Nanobody substitutions against a YdhG-like protein

The target was a YdhG-like domain-containing protein from Alkalibacterium: MDTFDEYLKAIDDEEMRQKISDIYQHVEKEFPDLGKRIAWSQPMYTDHDTFIIAFSAARNHISVAPEKAALRKFKEEIEGAEYELLKETFKIKRKQPVNYDLLDEMIRYNIEDKKDCTTFWRK

The starting nanobody and first reference, numbered sequentially like the target, was: QVQLVESGGGLVQAGDSLRLSCAASGRDDDVFAMGWFRQAPGKERERVASIGLNVVITDYADSVKGRFTISRDNAKRTLYLQMNTLKPEDTAVYYCAAGVWGFRIYWGQGTQVTVSS

Predicted complex (target, then binder):
């Protein structure tokens, strides 16, 4: 698995495939300078060879993985959007609208907060 | 957090087959992928195979392609590695691993596979 397109093709559910594809298209339009990486068969966005955010499809939700620091920073906004918050991710359920403004804020936060980061993940 | 227990290792002859199992238990809601790694004496641990949990995509090290097959039984929460046409160079401790969002990899304790010529 070497590209986001190959990941998308592996998603059998058309609705979930389209939902995550729309997220990818939005992110790449708004943040065209992000790097892209596949690790453990998961699409990830990077900046300066550091992890920024990942989105993965499940049967009935999209998992958003922005690292713990971003989850803590945006906890109230995540809960206000009625997304299910976990320790390392939050879920956007199949029938929930994607809050693109929130995703953009999280991505901007991570880019700035990790600008001097020399490791792939935060410590 | 997720806990991993491997089984199925042993001593076999070159050309034999062996199936490793890895039972997962505990909290796994942040696990996005699982895999098998191996470490031979005097060498670094290397990736053998991996599989995505929600989108089922497999990946293999070149040295095992066509001989090894990774699979998962979601109902049993068990990861398998079917190892066919074993060679002496496959001798190693095999580790089950779970990739968890963040930067953590959780490891099992390992199971020894020894392939005699």
């Amino acid at each position: 698995m070497d590209t986001f397109d190959e990941y998308l093709k592996a998603i059998d559910d058309e609705e979930m495939r389209q939902k995550i594809s729309d997220i990818y298209q939005h992110v790449e339009k708004e943040f065209p300078d992000l790097g892209k990486r596949i690790a453990w068969s998961q699409p990830m966005y990077t900046d300066h060879d550091t992890f920024i955010i990942a989105f993965s499809a499940a049967r009935n939700h999209i998992s958003v993985a922005p690292e713990k620091a971003a989850l803590r920073k945006f906890k109230e906004e995540i809960e206000g959007a009625e997304y299910e918050l976990l320790k390392e991710t939050f879920k956007i359920k199949r029938k929930q609208p994607v809050n693109y403004d929130l995703l953009d804020e999280m991505i901007r936060y991570n880019i700035e907060d990790k600008k001097d980061c020399t490791t792939f993940w935060r410590k | 957090q997720v806990q991993l227990v491997e089984s199925g290792g042993g001593l076999v002859q070159a050309g034999d087959s062996l199936r490793l199992s890895c039972a997962a238990s505990g909290r796994d809601d942040d696990v996005f992928a699982m895999g098998w790694f191996r470490q031979a004496p005097g060498k670094e641990r290397e990736r053998v195979a991996s599989i995505g949990l929600n989108v089922v995509i497999t990946d293999y090290a070149d040295s095992v392609k066509g001989r090894f097959t990774i699979s998962r039984d979601n109902a049993k929460r068990t990861l398998y590695l079917q190892m066919n046409t074993l060679k002496p160079e496959d001798t190693a401790v095999y580790y089950c691993a779970a990739g968890v969002w963040g930067f953590r990899i959780y490891w099992g304790q390992g199971t020894q596979v020894t392939v005699s010529s």

All structures and outcomes below came from computation, and none was measured in an experiment.

Mutant 1 carried G52D and I57V in CDR2, and ranked worse. No reliable binding mode emerged. In the reference, G52 had no stable contact, while I57 lay against target M1, Y7, A10 and S41 and formed a backbone hydrogen bond to S41. Either the added charge or the shorter hydrophobic side chain could have been responsible.

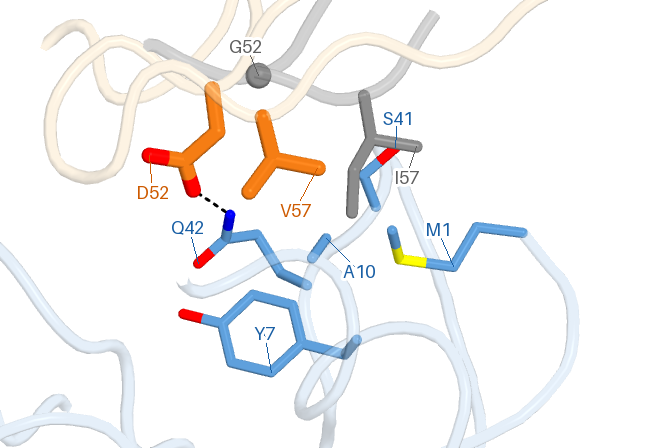
I57V and G52D near target M1, Y7, A10, S41 and Q42, with old side chains gray, new ones orange and target residues blue. The close-ups each come from a single predicted structure, whose polar contacts are dashed; some don't hold up in repeat predictions, and the text doesn't count them.

Mutant 2 combined M34L and G35Q in CDR1, I57T in CDR2 and A98E in CDR3. Predicted affinity fell. Q35 reached target W40, which E98 only grazed and L34 missed, but the nanobody shifted and its framework F37 left that tryptophan. The smaller, polar T57 kept target M1 and A10 but lost Y7 and S41, and binder V55 also lost target Y7 and A10.

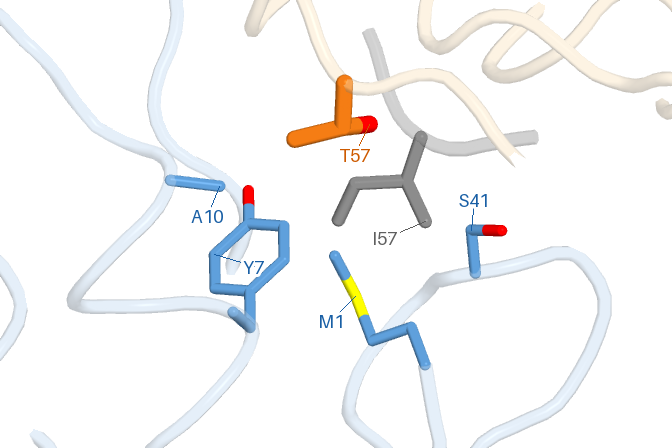
I57T beside target M1, Y7, A10 and S41.

Mutant 3 introduced L53E and V56R in CDR2, and ranked better. Neither original residue had a lasting contact. E53 hydrogen-bonded to target S56, H61 and S63 and rested against A58, while R56 formed a salt bridge with target D12. Both charges thus found suitable partners, which probably outweighed the loss of binder V55's hydrophobic contacts. Binder F32 also gained target M44, and binder D59 bonded to the backbone of target M1. This became the reference.

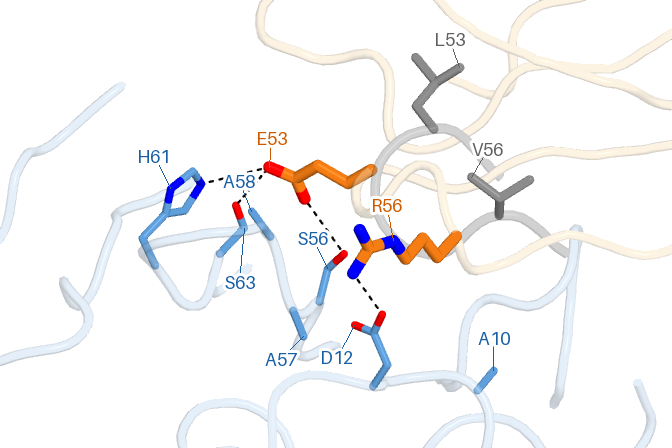
L53E and V56R among target D12, S56, A58, H61 and S63.

Mutant 4, with S50G and D59Y in CDR2, was computed to be unfavorable. Glycine removed the serine's faint contact with target W40 and S41. Y59 only brushed target S41, giving up the aspartate's packing and hydrogen bond with M1, so the larger ring brought little in exchange.

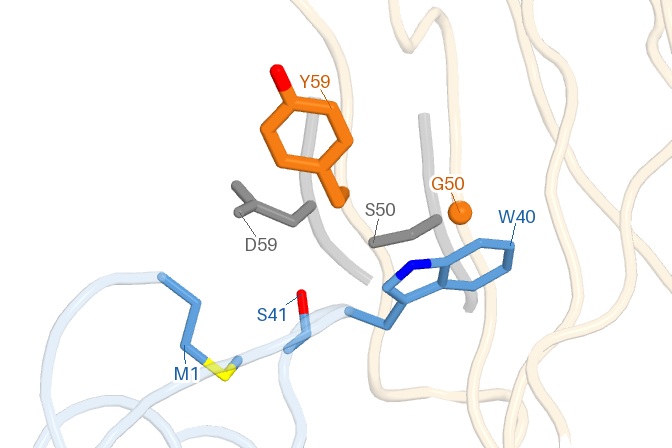
D59Y and S50G near target M1, W40 and S41.

Mutant 5 paired F32H in CDR1 with D59Y and ranked far worse. F32 had covered target W40, Q42 and M44, and the more polar histidine lost M44. Y59 had no stable partner, binder E53 left target A58, and binder W101 left target F51. Since D59Y had done less harm alongside S50G, the histidine was the likelier cause of the larger drop.

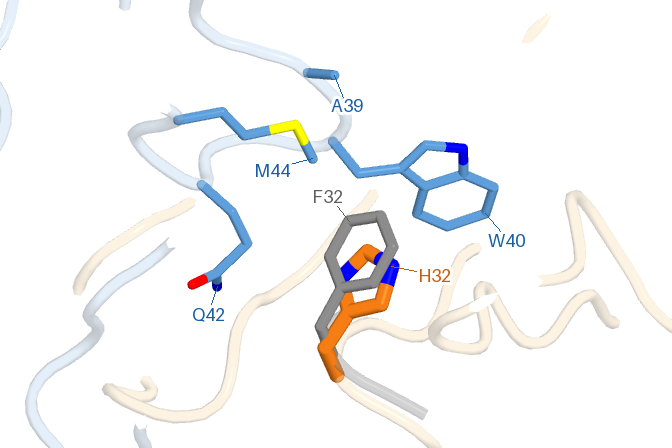
F32H beside target A39, W40, Q42 and M44.

Mutant 6 contained A33S and G35M in CDR1 with N54Y and I57P in CDR2. Predicted affinity fell sharply. Y54 spread across target I11, D13, M16, A57, A58 and R59, but P57 lost all of the isoleucine's contacts, and both CDR1 positions drew away from target W40. The nanobody moved, separating its F37 from target W40 and its E53 from target S56. The tyrosine's new surface apparently could not offset these losses.

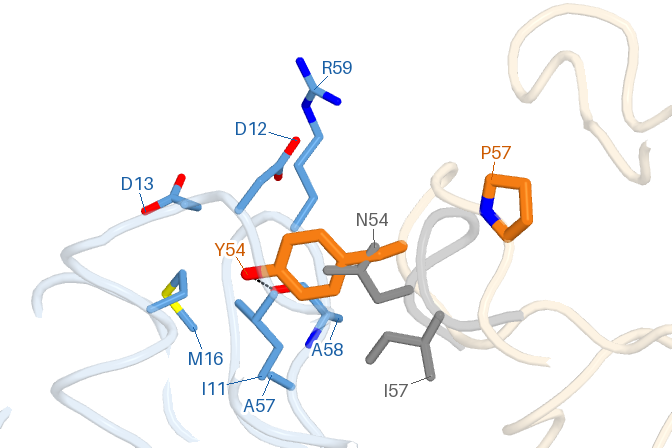
N54Y and I57P with target I11, D13, M16, A57, A58 and R59.

Mutant 7 made R27Y, F32L and G35S in CDR1, along with D59N, and was predicted to be damaging. Y27 removed a positive charge near target K87 but found no partner. S35 remained marginal, and N59 kept the hydrogen bond to target M1 while adding one to S41. L32 only skimmed the target, losing W40 and M44. The nanobody shifted and its F37 and A97 also left target W40, suggesting that leucine was a poor stand-in for the flat ring.

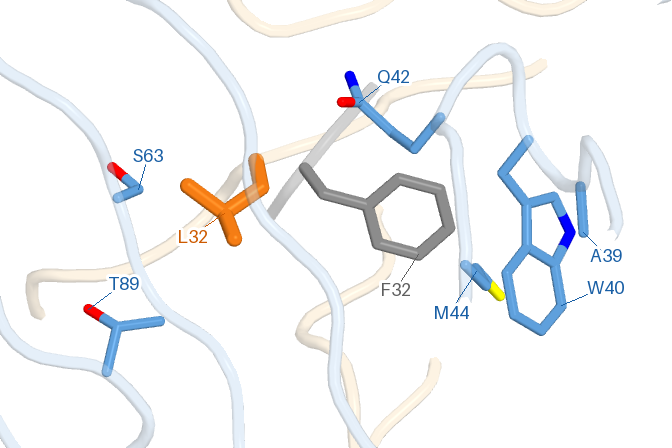
F32L near target W40, Q42, M44, S63 and T89.

Mutant 8, with D30S in CDR1 and E53Y, ranked about the same as the reference. S30 stayed against target E88 without the aspartate's like charge. Y53 lost the glutamate's hydrogen bonds, and binder R56 lost its salt bridge, but binder V55 settled against target Y7, I11 and A57. These changes may have cancelled, so the polar CDR2 contacts did not appear indispensable. The reference was kept.

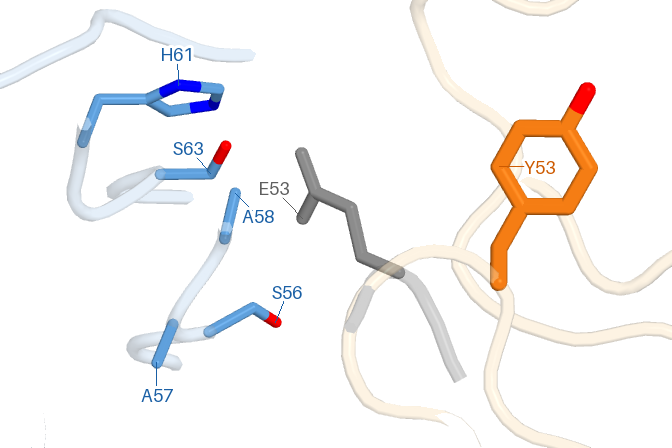
E53Y beside target S56, A57, A58, H61 and S63.

Mutant 9 joined D29Y in CDR1 to G99Y, F103W and I105T in CDR3. It ranked worse. Y99 gained packing and a hydrogen bond with target W40, whereas T105 lost the isoleucine's contact there. W103 leaned against target W121 in place of a backbone hydrogen bond, and Y29 lost the aspartate's slight contact with target L86 and K87. With gains and losses mixed, the contacts did not single out a cause.

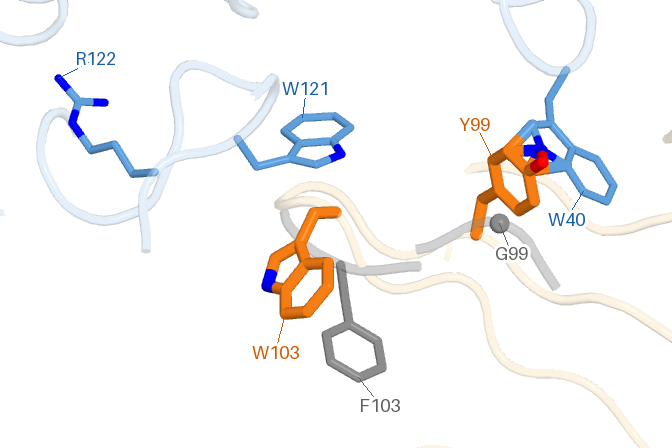
F103W and G99Y near target W40, W121 and R122.

Mutant 10 carried D29N with G99A, G102D and F103G in CDR3, and predicted affinity rose sharply. The methyl group of A99 met target W40, which glycine had only grazed, and binder N54 gained a backbone hydrogen bond with target A57. However, N29 remained peripheral, G103 lost the hydrogen bond to target W121, and D102 sat near the like-charged target E88. The contacts explained little of so large a gain, and moving the glycines may have changed the loop's preferred shape. All four substitutions entered the reference.

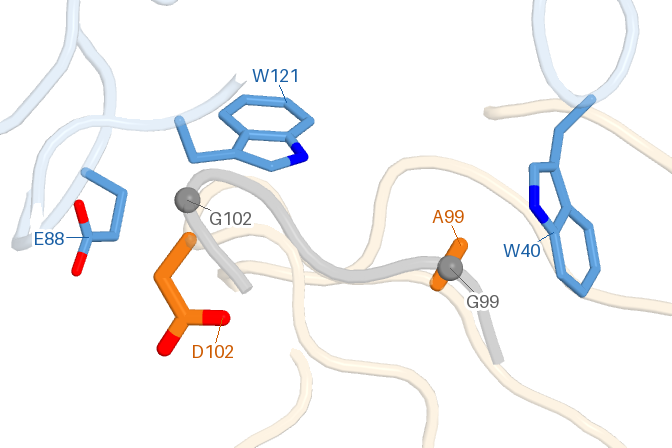
G102D and G99A with target W40, E88 and W121.

Mutant 11 combined D30R, G35N, I57R and D59E, and was computed to be highly unfavorable. The complex could not be modelled reliably, leaving unknown whether R30 could pair with target E88 or E59 could retain the bond to target M1. R57 put a charge where isoleucine had met target M1, Y7, A10 and I11, a plausible mismatch, and N35 added bulk near target W40.

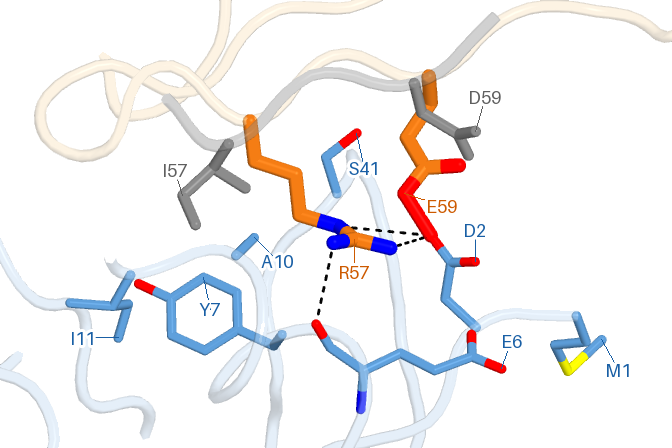
I57R and D59E near target M1, D2, Y7, A10, I11 and S41.

Mutant 12, with F32Y and D102F, ranked far worse. Y32 kept the phenylalanine's contacts with target W40, Q42 and M44. F102 removed the like-charge pairing and touched target F51, A65, E67, E88 and W121. The contacts did not account for the result, although a poorly accommodated hydroxyl at 32 or crowding in CDR3 was possible.

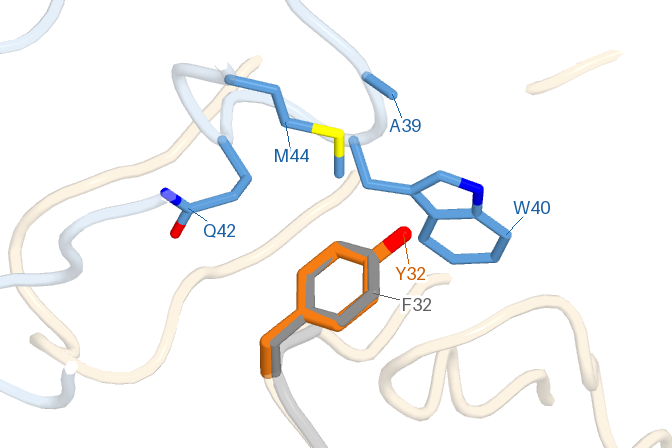
F32Y beside target A39, W40, Q42 and M44.

Mutant 13 introduced M34L and, in CDR3, V100T. It was predicted to be advantageous and became the reference. L34 grazed target W40 as methionine had, and neither residue at 100 had a lasting contact. Binder W101, however, gained target W121, so the benefit may have come indirectly from loop positioning. M34L had also been in mutant 2, and its own effect remained unresolved.

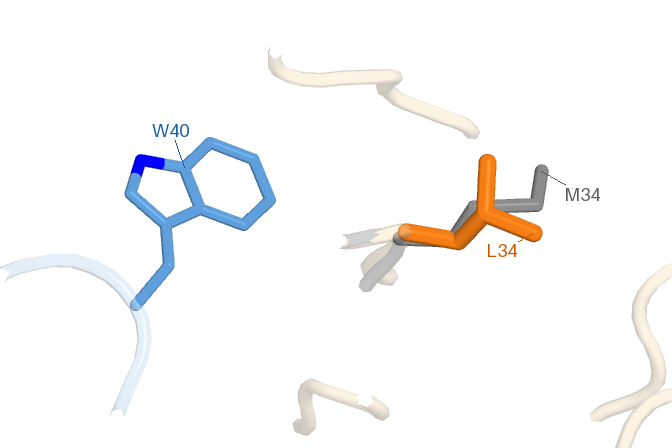
M34L near target W40.

Mutant 14 made R27Y and F32T in CDR1, and predicted affinity fell steeply. Y27 again relieved the like charge near target K87 without making a contact. T32 lost target W40, Q42 and M44, presumably being too short to span them. New hydrogen bonds from binder S50 to target S41 and from binder W101 to target E88 did not compensate.

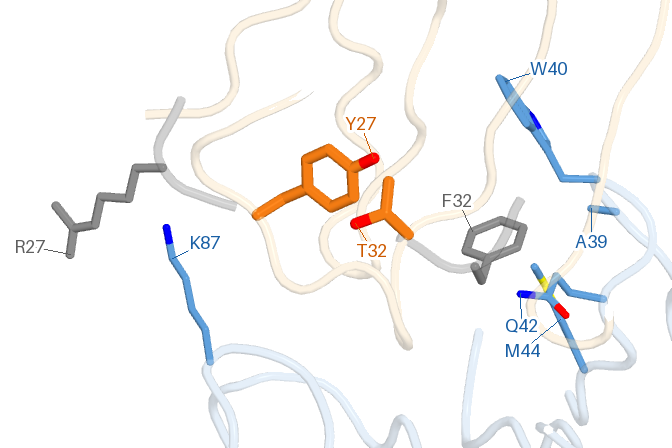
F32T and R27Y with target W40, Q42, M44 and K87.

Mutant 15 paired F32H with G103Y and ranked far worse, with no dependable placement on the target. Histidine again replaced the nonpolar ring at target W40, Q42 and M44, consistent with mutant 5. Restoring a bulky residue at 103, where glycine had just brushed target W121, might also have disturbed CDR3.

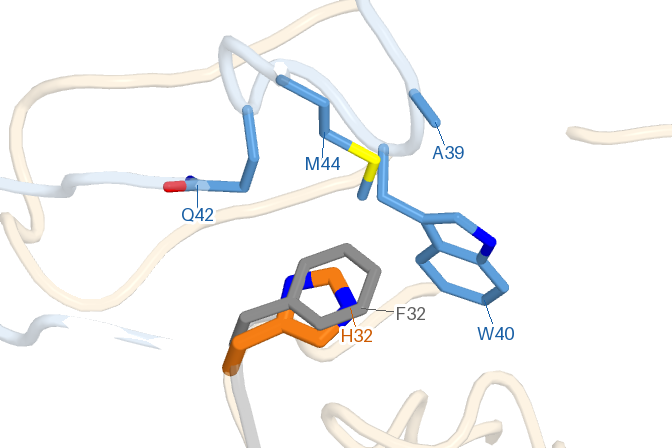
F32H near target A39, W40, Q42 and M44.

Mutant 16 contained D30L, N54D, A99V and W101E, and was predicted to be severely damaging. Its binding mode was uncertain. In the reference, W101 lay among target Q42, M44, F51, A54, A65, T89 and W121, a largely nonpolar site that glutamate would probably fill poorly. Leucine also lacked the polar side chain of D30, which hydrogen-bonded with the target's E88 and T89 loop. The other substitutions added charge near target A57 and bulk against target W40, and their shares could not be separated.

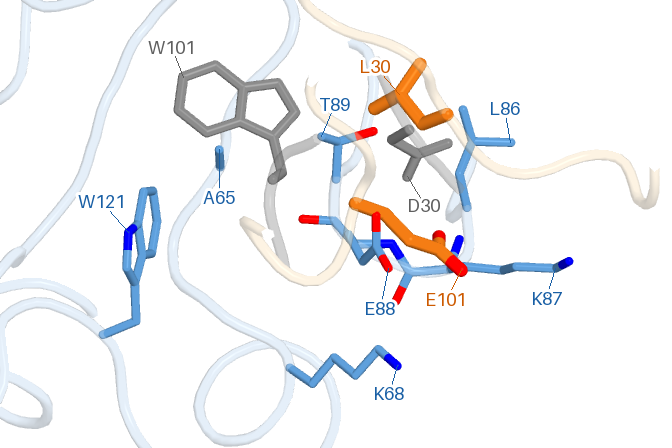
W101E and D30L, overlaid on the reference pose, with target A65, L86, K87, E88, T89 and W121.

Mutant 17 combined R27D and I57T, and ranked worse. D27 formed no salt bridge with target K87 despite the reversed charge. T57 kept target M1 and Y7 but lost A10, and binder N54 lost its backbone bond to target A57, though binder A97 gained target W40. As in mutant 2, threonine covered less of this hydrophobic patch than isoleucine.

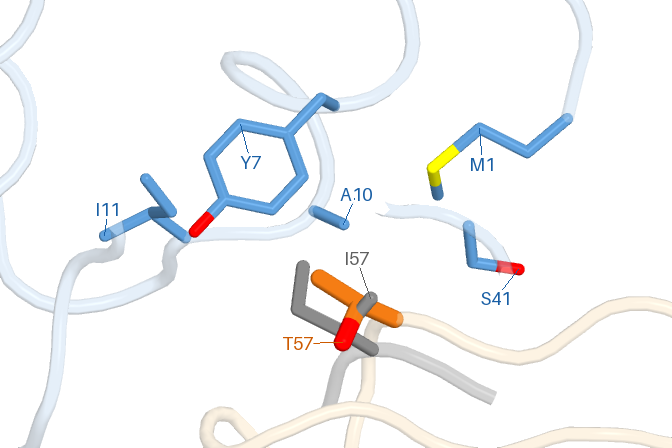
I57T beside target M1, Y7, A10, I11 and S41.

The best design overall was mutant 13, which carried D29N, M34L, L53E, V56R, G99A, V100T, G102D and F103G. It ranked far better than the starting nanobody, and its interface was predicted with confidence.

Its sequence was: QVQLVESGGGLVQAGDSLRLSCAASGRDNDVFALGWFRQAPGKERERVASIGENVRITDYADSVKGRFTISRDNAKRTLYLQMNTLKPEDTAVYYCAAATWDGRIYWGQGTQVTVSS

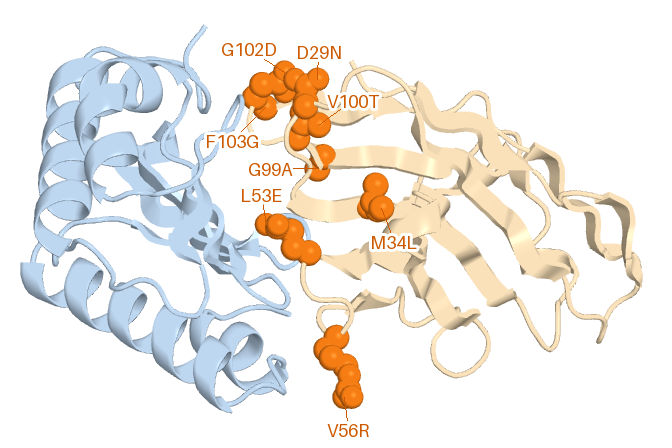
The final complex, with the target pale blue, the nanobody pale orange and side chains that differ from the start as orange spheres.

The predictions favored a binder built around hydrophobic contacts, though no substitution was tested alone. Binder W101 supplied a large aromatic ring for the site lined by target M44, F51, A54, A65 and W121. Phenylalanine at 32 covered target W40, Q42 and M44, and isoleucine at 57 suited target M1, Y7 and A10. Every mutant that altered one of these three ranked worse. Target W40 was further enclosed by nonpolar binder residues A33, F37, A99 and I105.

Around these, the favored design placed hydrogen-bonding side chains: N29 and D30 at the target's E88 and T89 loop, and E53 at target S56 and S63. Binder R56 paired with target D12, although the E53 and R56 contacts seemed exchangeable for others. CDR3 did best with small or polar residues flanking W101, namely A99, T100, D102 and G103.

The predictions argued against replacing F32, even with another aromatic residue, against shortening I57, and against charge at 57 or 101. Mutants that enlarged G35 or replaced D59 also consistently ranked worse. Removing like charges near target K87 and E88 never produced a better mutant, and new aromatic contacts gave no assurance of higher predicted affinity.